The starting design was a 126-residue nanobody directed against a glyoxalase-like domain-containing protein from Actinomycetes. Residues are numbered sequentially along each chain, not by an antibody scheme.

Target sequence: MGVFIGAVVLHTPDPGGASEFWRGALGYDAATSNADFLHPPEWHPPSGSRAEHGAPHVHLDGGDATHLDLWVDADSDLETEVARLIALGARRVEWTYAEGADHVVLEAPDGTLLCVIP

Starting nanobody: EVQLQASGGGLVQAGGSLRLSCAASGRTSSRYRVAWFRQAPGKEREFVTAIIWSGGSTSYTDSVKGRFTISRDNAKNTVYLEMNSLKPEDTAVYYCATVFYPYSTRYRSVSAYEYWGQGTQVTVSS

Predicted structure:
Amino acid sequence: MGVFIGAVVLHTPDPGGASEFWRGALGYDAATSNADFLHPPEWHPPSGSRAEHGAPHVHLDGGDATHLDLWVDADSDLETEVARLIALGARRVEWTYAEGADHVVLEAPDGTLLCVIP
Amino acid sequence: EVQLQASGGGLVQAGGSLRLSCAASGRTSSRYRVAWFRQAPGKEREFVTAIIWSGGSTSYTDSVKGRFTISRDNAKNTVYLEMNSLKPEDTAVYYCATVFYPYSTRYRSVSAYEYWGQGTQVTVSS
Repeated sequence: MGVFIGAVVLHTPDPGGASEFWRGALGYDAATSNADFLHPPEWHPPSGSRAEHGAPHVHLDGGDATHLDLWVDADSDLETEVARLIALGARRVEWTYAEGADHVVLEAPDGTLLCVIP
Repeated sequence: EVQLQASGGGLVQAGGSLRLSCAASGRTSSRYRVAWFRQAPGKEREFVTAIIWSGGSTSYTDSVKGRFTISRDNAKNTVYLEMNSLKPEDTAVYYCATVFYPYSTRYRSVSAYEYWGQGTQVTVSS
């Protein structure tokens, strides 16, 4: 069924202050050992399907630009979804990938950065 | 939430071998990246190696390439670190960490990981 938003990654020069604000604003909890990762209360790791995911997570990042993490739904694959998003108007962008990366960064027609995650 | 349990540390002579284990409970997704970090006395926690569950891709810091091997056992939700040809400079507390949704640029940083196990001490005597 395509892609869904697994997380919203928010760039911030102050992850600690942002964490306090977004936890309060959304009613989210922080991950036990890293307050930069916020999730809905009572969250459980999803099986990778849209139906089981629930609300998007929030990740606070002092380095990367703000972007959406789009998870590939369980009945699809990365190559199919990247091709489909490009056909809808997304573009591949120049991006420095870490060694062993298996995701693809795209730019939506409006300039929104997308990280498509298999 | 994910809970991680690191084990297998100990005292070993230089040139020896150890196998560390990182067992995850509650894990149900192939999207976790698992990494090992280590912290020597008086130093910052540093990246050692990582494996991505979904693709099996591995990465190693230069000082351990060819000596350390990371692997996984999906049936046991466990990641292993085989450490061979150990040197005194490998002495450290070793931590495993995981993140759901790995980043493209910062996976070698401690800030990229959301869950951490307690450390296991590795001591390599000369």

The binder sat mainly on its CDR3 loop, with Tyr101 against the target's His57 and Trp71, Phe100 against target Trp43 and Pro45, and Thr105 hydrogen-bonded to target Asp64. From CDR1, Arg31 reached the target's C-terminal backbone, while CDR2 met the target loop carrying Gly100 and Asp102.

All structures and mutational effects described here were computed, not measured. Each step altered the incumbent, the best design up to that point.

## Step 1: Positions 105 and 114

The verdict on threonine 105 to serine and glutamate 114 to methionine, both in CDR3, was a large gain in predicted binding. Glu114 had lain against target Ala31 and Phe37. Methionine gave up a backbone hydrogen bond to target Ser33 but also reached target His39 and Trp43, a largely aromatic patch that plausibly suits an uncharged, flexible chain. Ser105 kept the hydrogen bond to target Asp64 and added another through its backbone. Both mutations were carried forward, their separate contributions unknown.

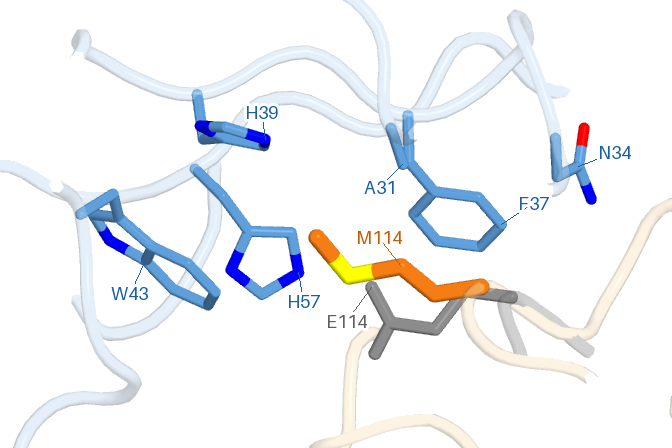
Glutamate 114 to methionine, with the old side chain gray, the new one orange, and target residues including Ala31, Phe37, His39 and Trp43 blue. Each close-up shows one of several predicted models, with close polar atoms joined by dashes; the description keeps to bonds found in a majority of the models.

## Step 2: Positions 29 and 57

When it came to serine 29 to arginine in CDR1 and serine 57 to valine in CDR2, predicted binding got worse. Position 29 exchanged target Pro45 for Ser47. Valine still touched target Gly100 but, lacking a hydroxyl, lost the hydrogen bond to its backbone, which may explain part of the decline. The incumbent stayed.

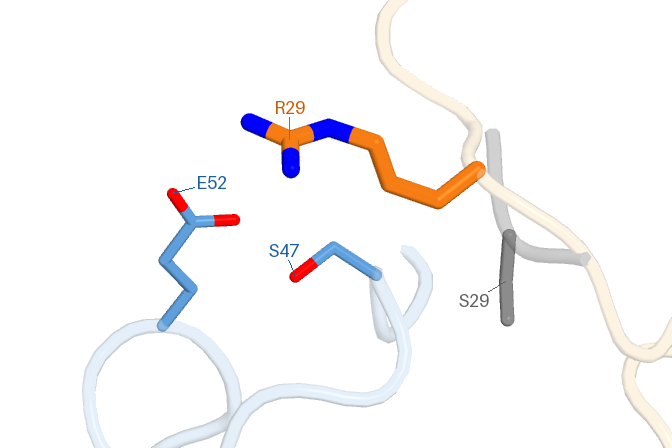
Serine 29 to arginine near target Ser47 and Glu52, with the old binder laid onto the new pose.

## Step 3: Positions 53 and 112

For predicted binding, tryptophan 53 to valine in CDR2 with alanine 112 to glycine in CDR3 was very harmful. The tryptophan had covered target Ala98, Gly100, Ala101 and His103 and hydrogen-bonded to the backbone of target Glu99. Valine held none of these contacts, and the binder shifted. Position 112 was marginal with either residue, so losing the large ring was the likelier cause. Neither mutation was kept.

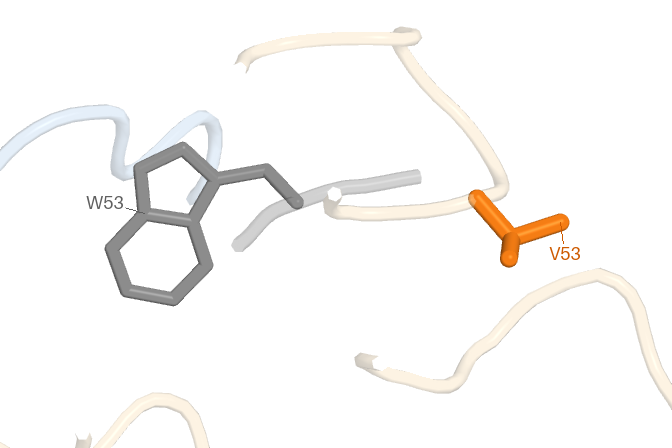
Tryptophan 53 to valine, with the old binder laid onto the new pose and no target residue close enough to draw.

## Step 4: Positions 27, 31 and 103

After arginine 27 to valine, arginine 31 to methionine and tyrosine 103 to glycine, predicted affinity fell below the incumbent's. In CDR1, Arg27 had touched target His44, and Arg31 had hydrogen-bonded to the backbone of target Val72 and Pro118; neither replacement made steady contact. In CDR3, glycine surrendered the tyrosine's packing against target Trp95, His103 and Cys115, offering only a backbone bond to target His59. The pose moved, and any of these losses could have mattered.

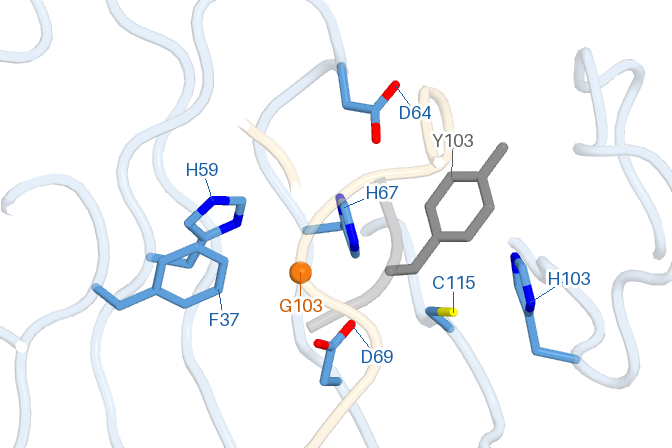
Tyrosine 103 to glycine among target His59, Asp69, His103 and Cys115.

## Step 5: Positions 103 and 104

The verdict on tyrosine 103 to isoleucine and serine 104 to methionine was weaker predicted binding. Isoleucine could not reproduce the tyrosine's packing or its hydrogen bond to target Trp95, and methionine lost the serine's bond to target Asp61. Both only grazed the target, suggesting that hydrophobic bulk alone did not serve this part of CDR3. The incumbent stood.

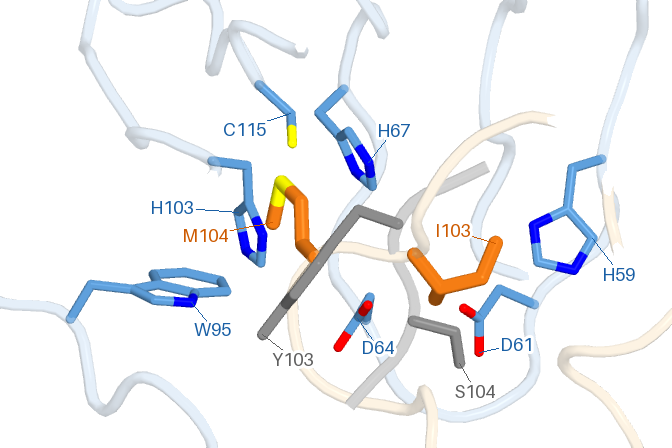
Tyrosine 103 to isoleucine and serine 104 to methionine near target Asp61, Trp95, His103 and Cys115.

## Step 6: Positions 100, 101 and 110

When it came to phenylalanine 100 to glutamate, tyrosine 101 to glutamate and valine 110 to proline, all in CDR3, predicted binding got better. Tyr101 had rested against target Trp71 and Ile117. Glu101 instead met target Ala7 and hydrogen-bonded to target His57 and His59. Histidines are good partners for a carboxylate, which may have offset the like charge of nearby target Asp69. Glu100 retained the phenylalanine's contacts with target Pro45 and Trp71, and position 110 stayed peripheral. All three mutations entered the incumbent, with none tested alone.

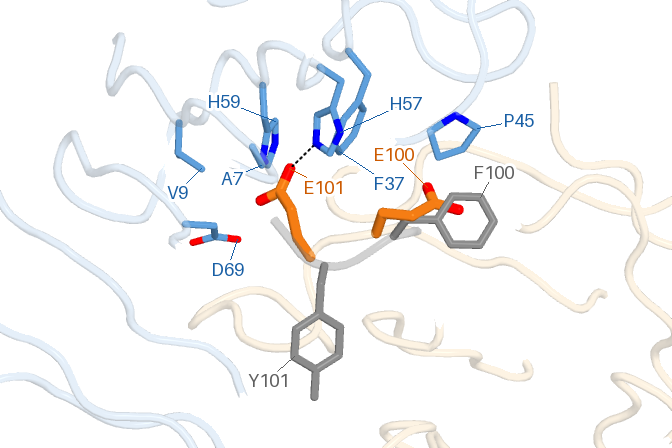
Phenylalanine 100 and tyrosine 101 to glutamate near target Pro45, His57, His59 and Asp69.

## Step 7: Positions 29, 104 and 113

For predicted binding, serine 29 to alanine, serine 104 to glycine and tyrosine 113 to aspartate were together very harmful. No reliable placement of the binder emerged. In the incumbent, Ser29 touched target Trp71, Ser104 skimmed target Asp64, and the backbone of Tyr113 bonded to target Asn34. These modest contacts did not explain so large a decline, though a change in CDR3 shape might.

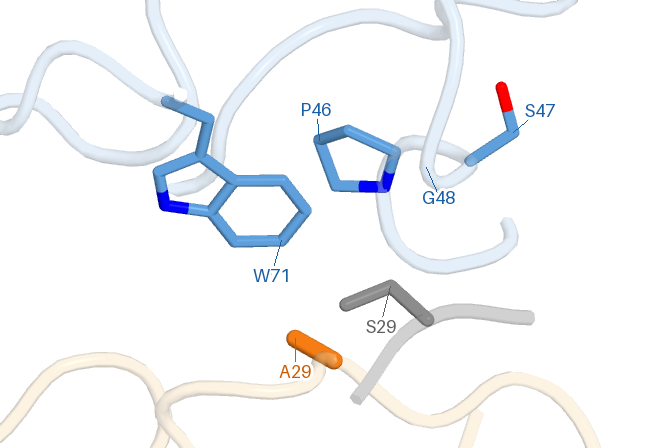
Serine 29 to alanine near target Pro46, Ser47, Gly48 and Trp71, with the variant laid onto the earlier pose.

## Step 8: Positions 33 and 59

With arginine 33 to lysine in CDR1 and serine 59 to proline in CDR2, predicted affinity decreased relative to the incumbent. Neither position held the target steadily before or after. Elsewhere, binder Thr28 and Arg31 lost hydrogen bonds to the backbone of target Pro46 and Gly48, respectively, so the effect was probably indirect. The pair was dropped.

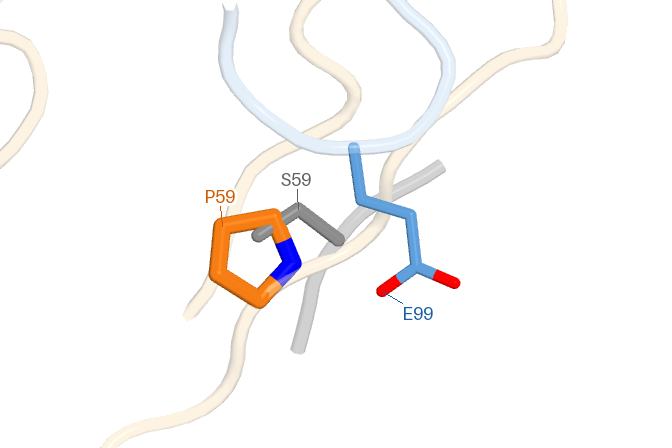
Serine 59 to proline, shown with target Glu99.

## Step 9: Positions 108 and 113

The verdict on arginine 108 to histidine and tyrosine 113 to isoleucine, both in CDR3, was much weaker predicted binding. The complex could not be modelled with confidence. Arg108 had no steady target partner in the incumbent, and Tyr113 bonded to target Asn34 only through its backbone. As in step 7, the tyrosine ring may have been supporting the loop, although this was not isolated.

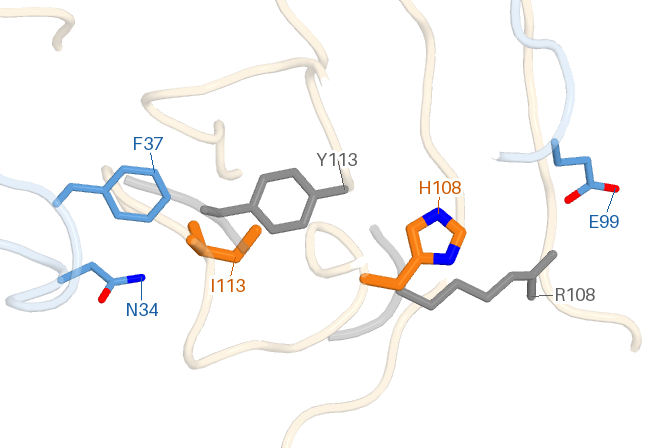
Arginine 108 to histidine and tyrosine 113 to isoleucine with target Asn34, Phe37 and Glu99, the variant laid onto the earlier pose.

## Step 10: Positions 29 and 31

When it came to serine 29 to leucine and arginine 31 to lysine in CDR1, predicted binding got far worse. Leucine lost the serine's contact with target Trp71. Arg31 had hydrogen-bonded to the backbone of target Gly48, Val72 and Pro118, whereas lysine kept only the bond to Pro118, along with packing against Trp71. Positive charge alone seemed insufficient, perhaps because arginine's broad guanidinium group can bridge carbonyls that lysine's amine cannot.

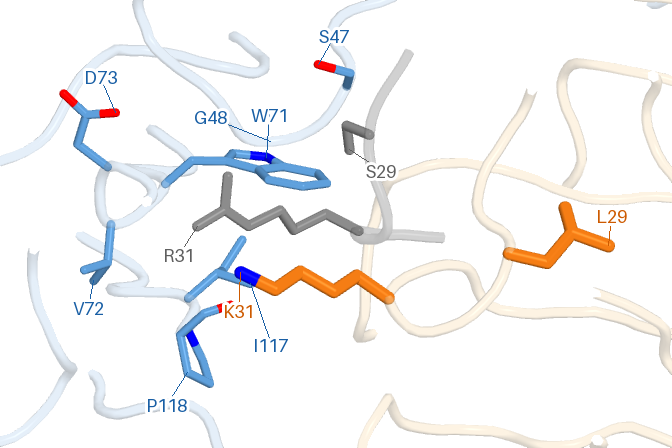
Arginine 31 to lysine and serine 29 to leucine near target Gly48, Trp71, Val72 and Pro118.

## Step 11: Positions 102, 107 and 114

For predicted binding, proline 102 to asparagine, tyrosine 107 to tryptophan and methionine 114 to arginine, all in CDR3, were very harmful. The binder's position became uncertain. Pro102 had lain against target Ile117, while Tyr107 had no steady partner. Met114 had nestled among target Ala31, Phe37, Trp43 and His57, where a charge may be unwelcome, consistent with step 1. Removing the proline could also have loosened the loop.

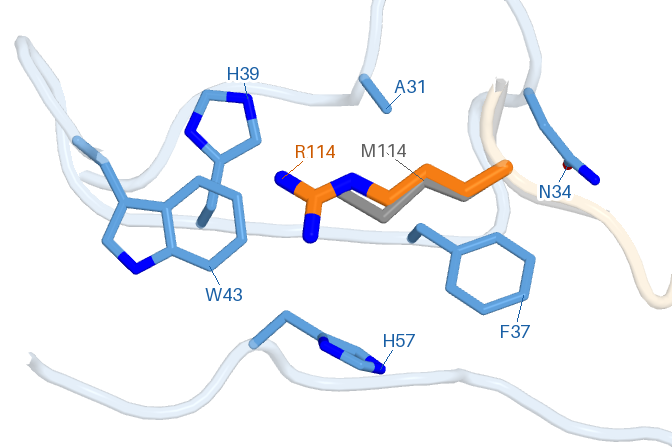
Methionine 114 to arginine among target Ala31, Phe37, Trp43 and His57, with the variant laid onto the earlier pose.

## Step 12: Positions 26 and 31

Following glycine 26 to isoleucine and arginine 31 to tryptophan in CDR1, predicted affinity fell far below the incumbent's. Gly26 had only brushed target Pro45, but Arg31 had tied CDR1 to the target backbone. Neither new residue found a steady partner, and the binder shifted. An aromatic ring apparently could not stand in for arginine's hydrogen bonding.

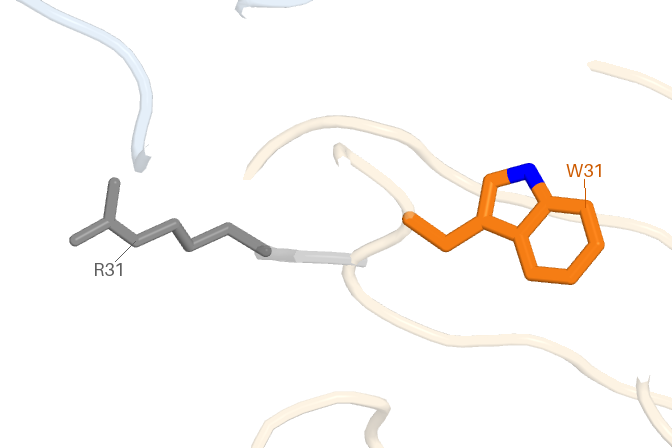
Arginine 31 to tryptophan, with the old binder laid onto the new pose and no target residue within drawing range.

## Step 13: Positions 28, 54 and 112

The verdict on threonine 28 to serine, serine 54 to tyrosine and alanine 112 to histidine, one in each CDR, was a large loss of predicted binding. Ser28 kept the threonine's hydrogen bond to the backbone of target Pro45 but not Pro46. Tyr54 made fuller contact with target Pro118, and His112 remained marginal. Binder Arg106 gained a salt bridge to target Asp61, while Tyr103 and Ser105 lost bonds to target Asp102 and Asp64, respectively. These mixed changes singled out no cause.

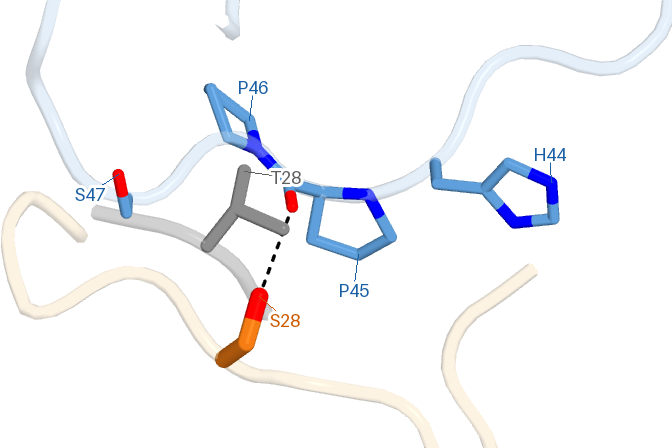
Threonine 28 to serine beside target His44, Pro45, Pro46 and Ser47.

## Step 14: Positions 54 and 105

When it came to serine 54 to methionine in CDR2 and serine 105 to arginine in CDR3, predicted binding got much worse. No dependable binding arrangement was found. Ser54 had been at the fringe, near target Pro118, but Ser105 had held target Asp64 through both backbone and side chain. Despite its complementary charge, arginine may have been too long for that geometry.

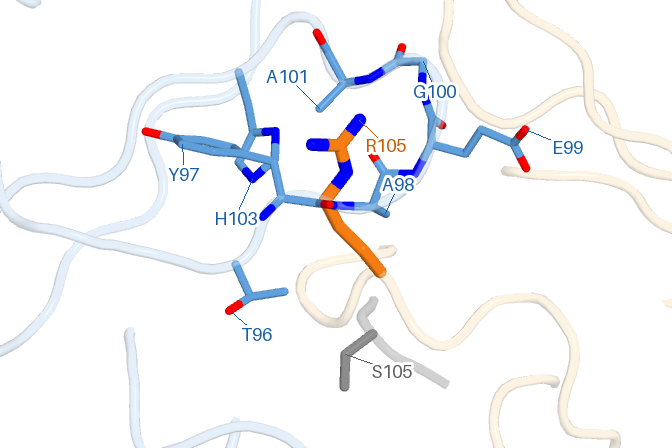
Serine 105 to arginine near target Tyr97, Glu99 and His103, with the variant laid onto the earlier pose.

## Step 15: Positions 105 and 115

For predicted binding, serine 105 to glutamine with tyrosine 115 to glycine was very harmful, leaving the binder without a clear placement. Glutamine can donate hydrogen bonds, but may overreach target Asp64. Tyr115 had only lightly touched target Ser33, Trp43 and Pro45, though glycine could have destabilized the base of CDR3. The incumbent was retained.

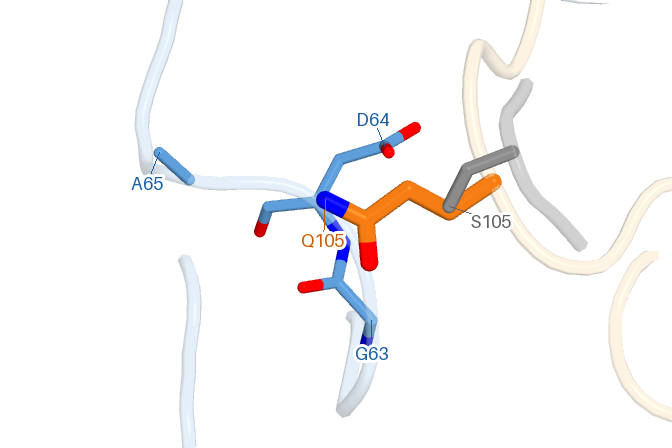
Serine 105 to glutamine near target Gly63, Asp64 and Ala65, with the variant laid onto the earlier pose.

## Step 16: Positions 31 and 105

With arginine 31 to alanine and serine 105 to leucine, predicted affinity dropped sharply against the incumbent. Alanine kept none of the arginine's contacts. In a shifted pose, leucine left target Asp64 for target His67, Trp95, His103 and Cys115. This new packing apparently did not compensate for the lost hydrogen bonds in CDR1 and CDR3.

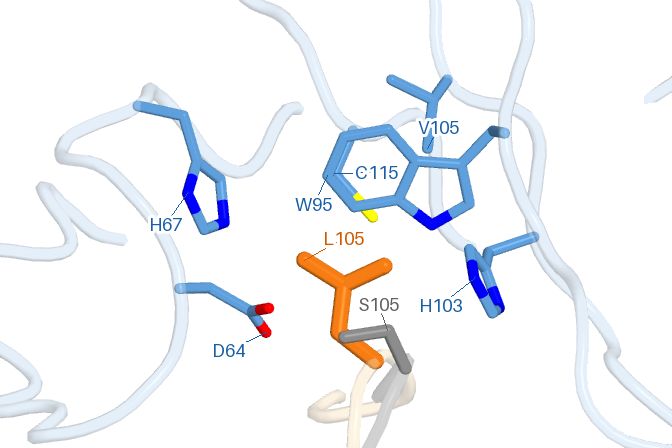
Serine 105 to leucine with target Asp64, His67, Trp95 and Cys115, the old binder laid onto the new pose.

## Step 17: Positions 34 and 55

The verdict on valine 34 to threonine in CDR1 and glycine 55 to serine in CDR2 was improved predicted binding. Position 34 had no steady target contact with either residue. Ser55 settled against target Asp102, which glycine had only skimmed. Binder Glu1 also gained hydrogen bonds to target Thr32, although CDR1 lost its bonds to target Pro46 and Gly48. A small adjustment of the whole interface may therefore have contributed. Both mutations were kept.

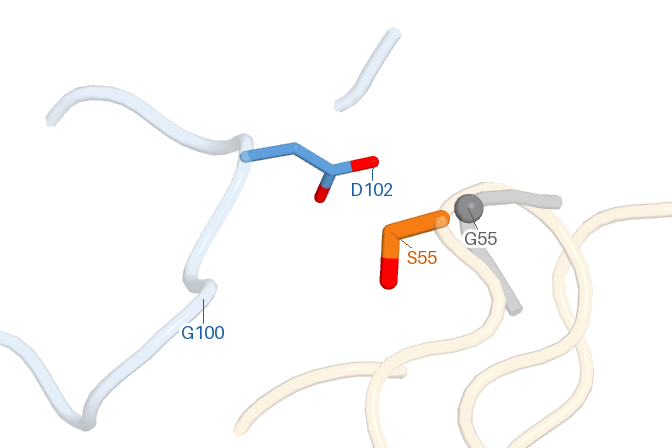
Glycine 55 to serine beside target Gly100 and Asp102.

## The resulting design

The best design combined the mutations of steps 1, 6 and 17. Its modelled interface was confident, and its predicted binding was far better than that of the start.

Final nanobody: EVQLQASGGGLVQAGGSLRLSCAASGRTSSRYRTAWFRQAPGKEREFVTAIIWSSGSTSYTDSVKGRFTISRDNAKNTVYLEMNSLKPEDTAVYYCATVEEPYSSRYRSPSAYMYWGQGTQVTVSS

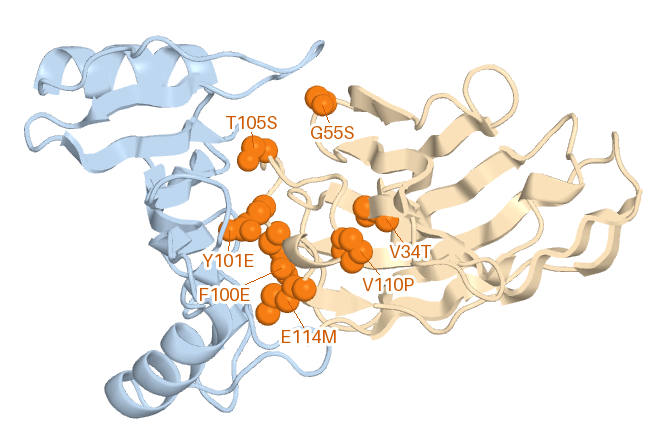
The final complex, with the target pale blue, the binder pale orange, and side chains that differ from the start as orange spheres.

## What this target wants

Because mutations always came in groups, preferences at single positions remain inferences. In CDR3, the predictions favored methionine at 114 against target Ala31, Phe37 and Trp43, glutamate at 101 beside target His57 and His59, and a small hydroxyl residue at 105 for target Asp64. They also favored keeping Tyr103, which ended against target Ala101, Asp102 and His103. Outside CDR3, they favored Arg31 for target Trp71 and the backbone of target Val72 and Pro118, and small serines at 54 and 55 beside target Asp102.

The predictions argued against long side chains at binder position 105, charge at 114, and any of the tested replacements for Arg31 or Tyr103. They also counselled keeping binder Trp53 and Tyr113, whose side chains had no steady target contact in the final model but whose replacement accompanied large declines.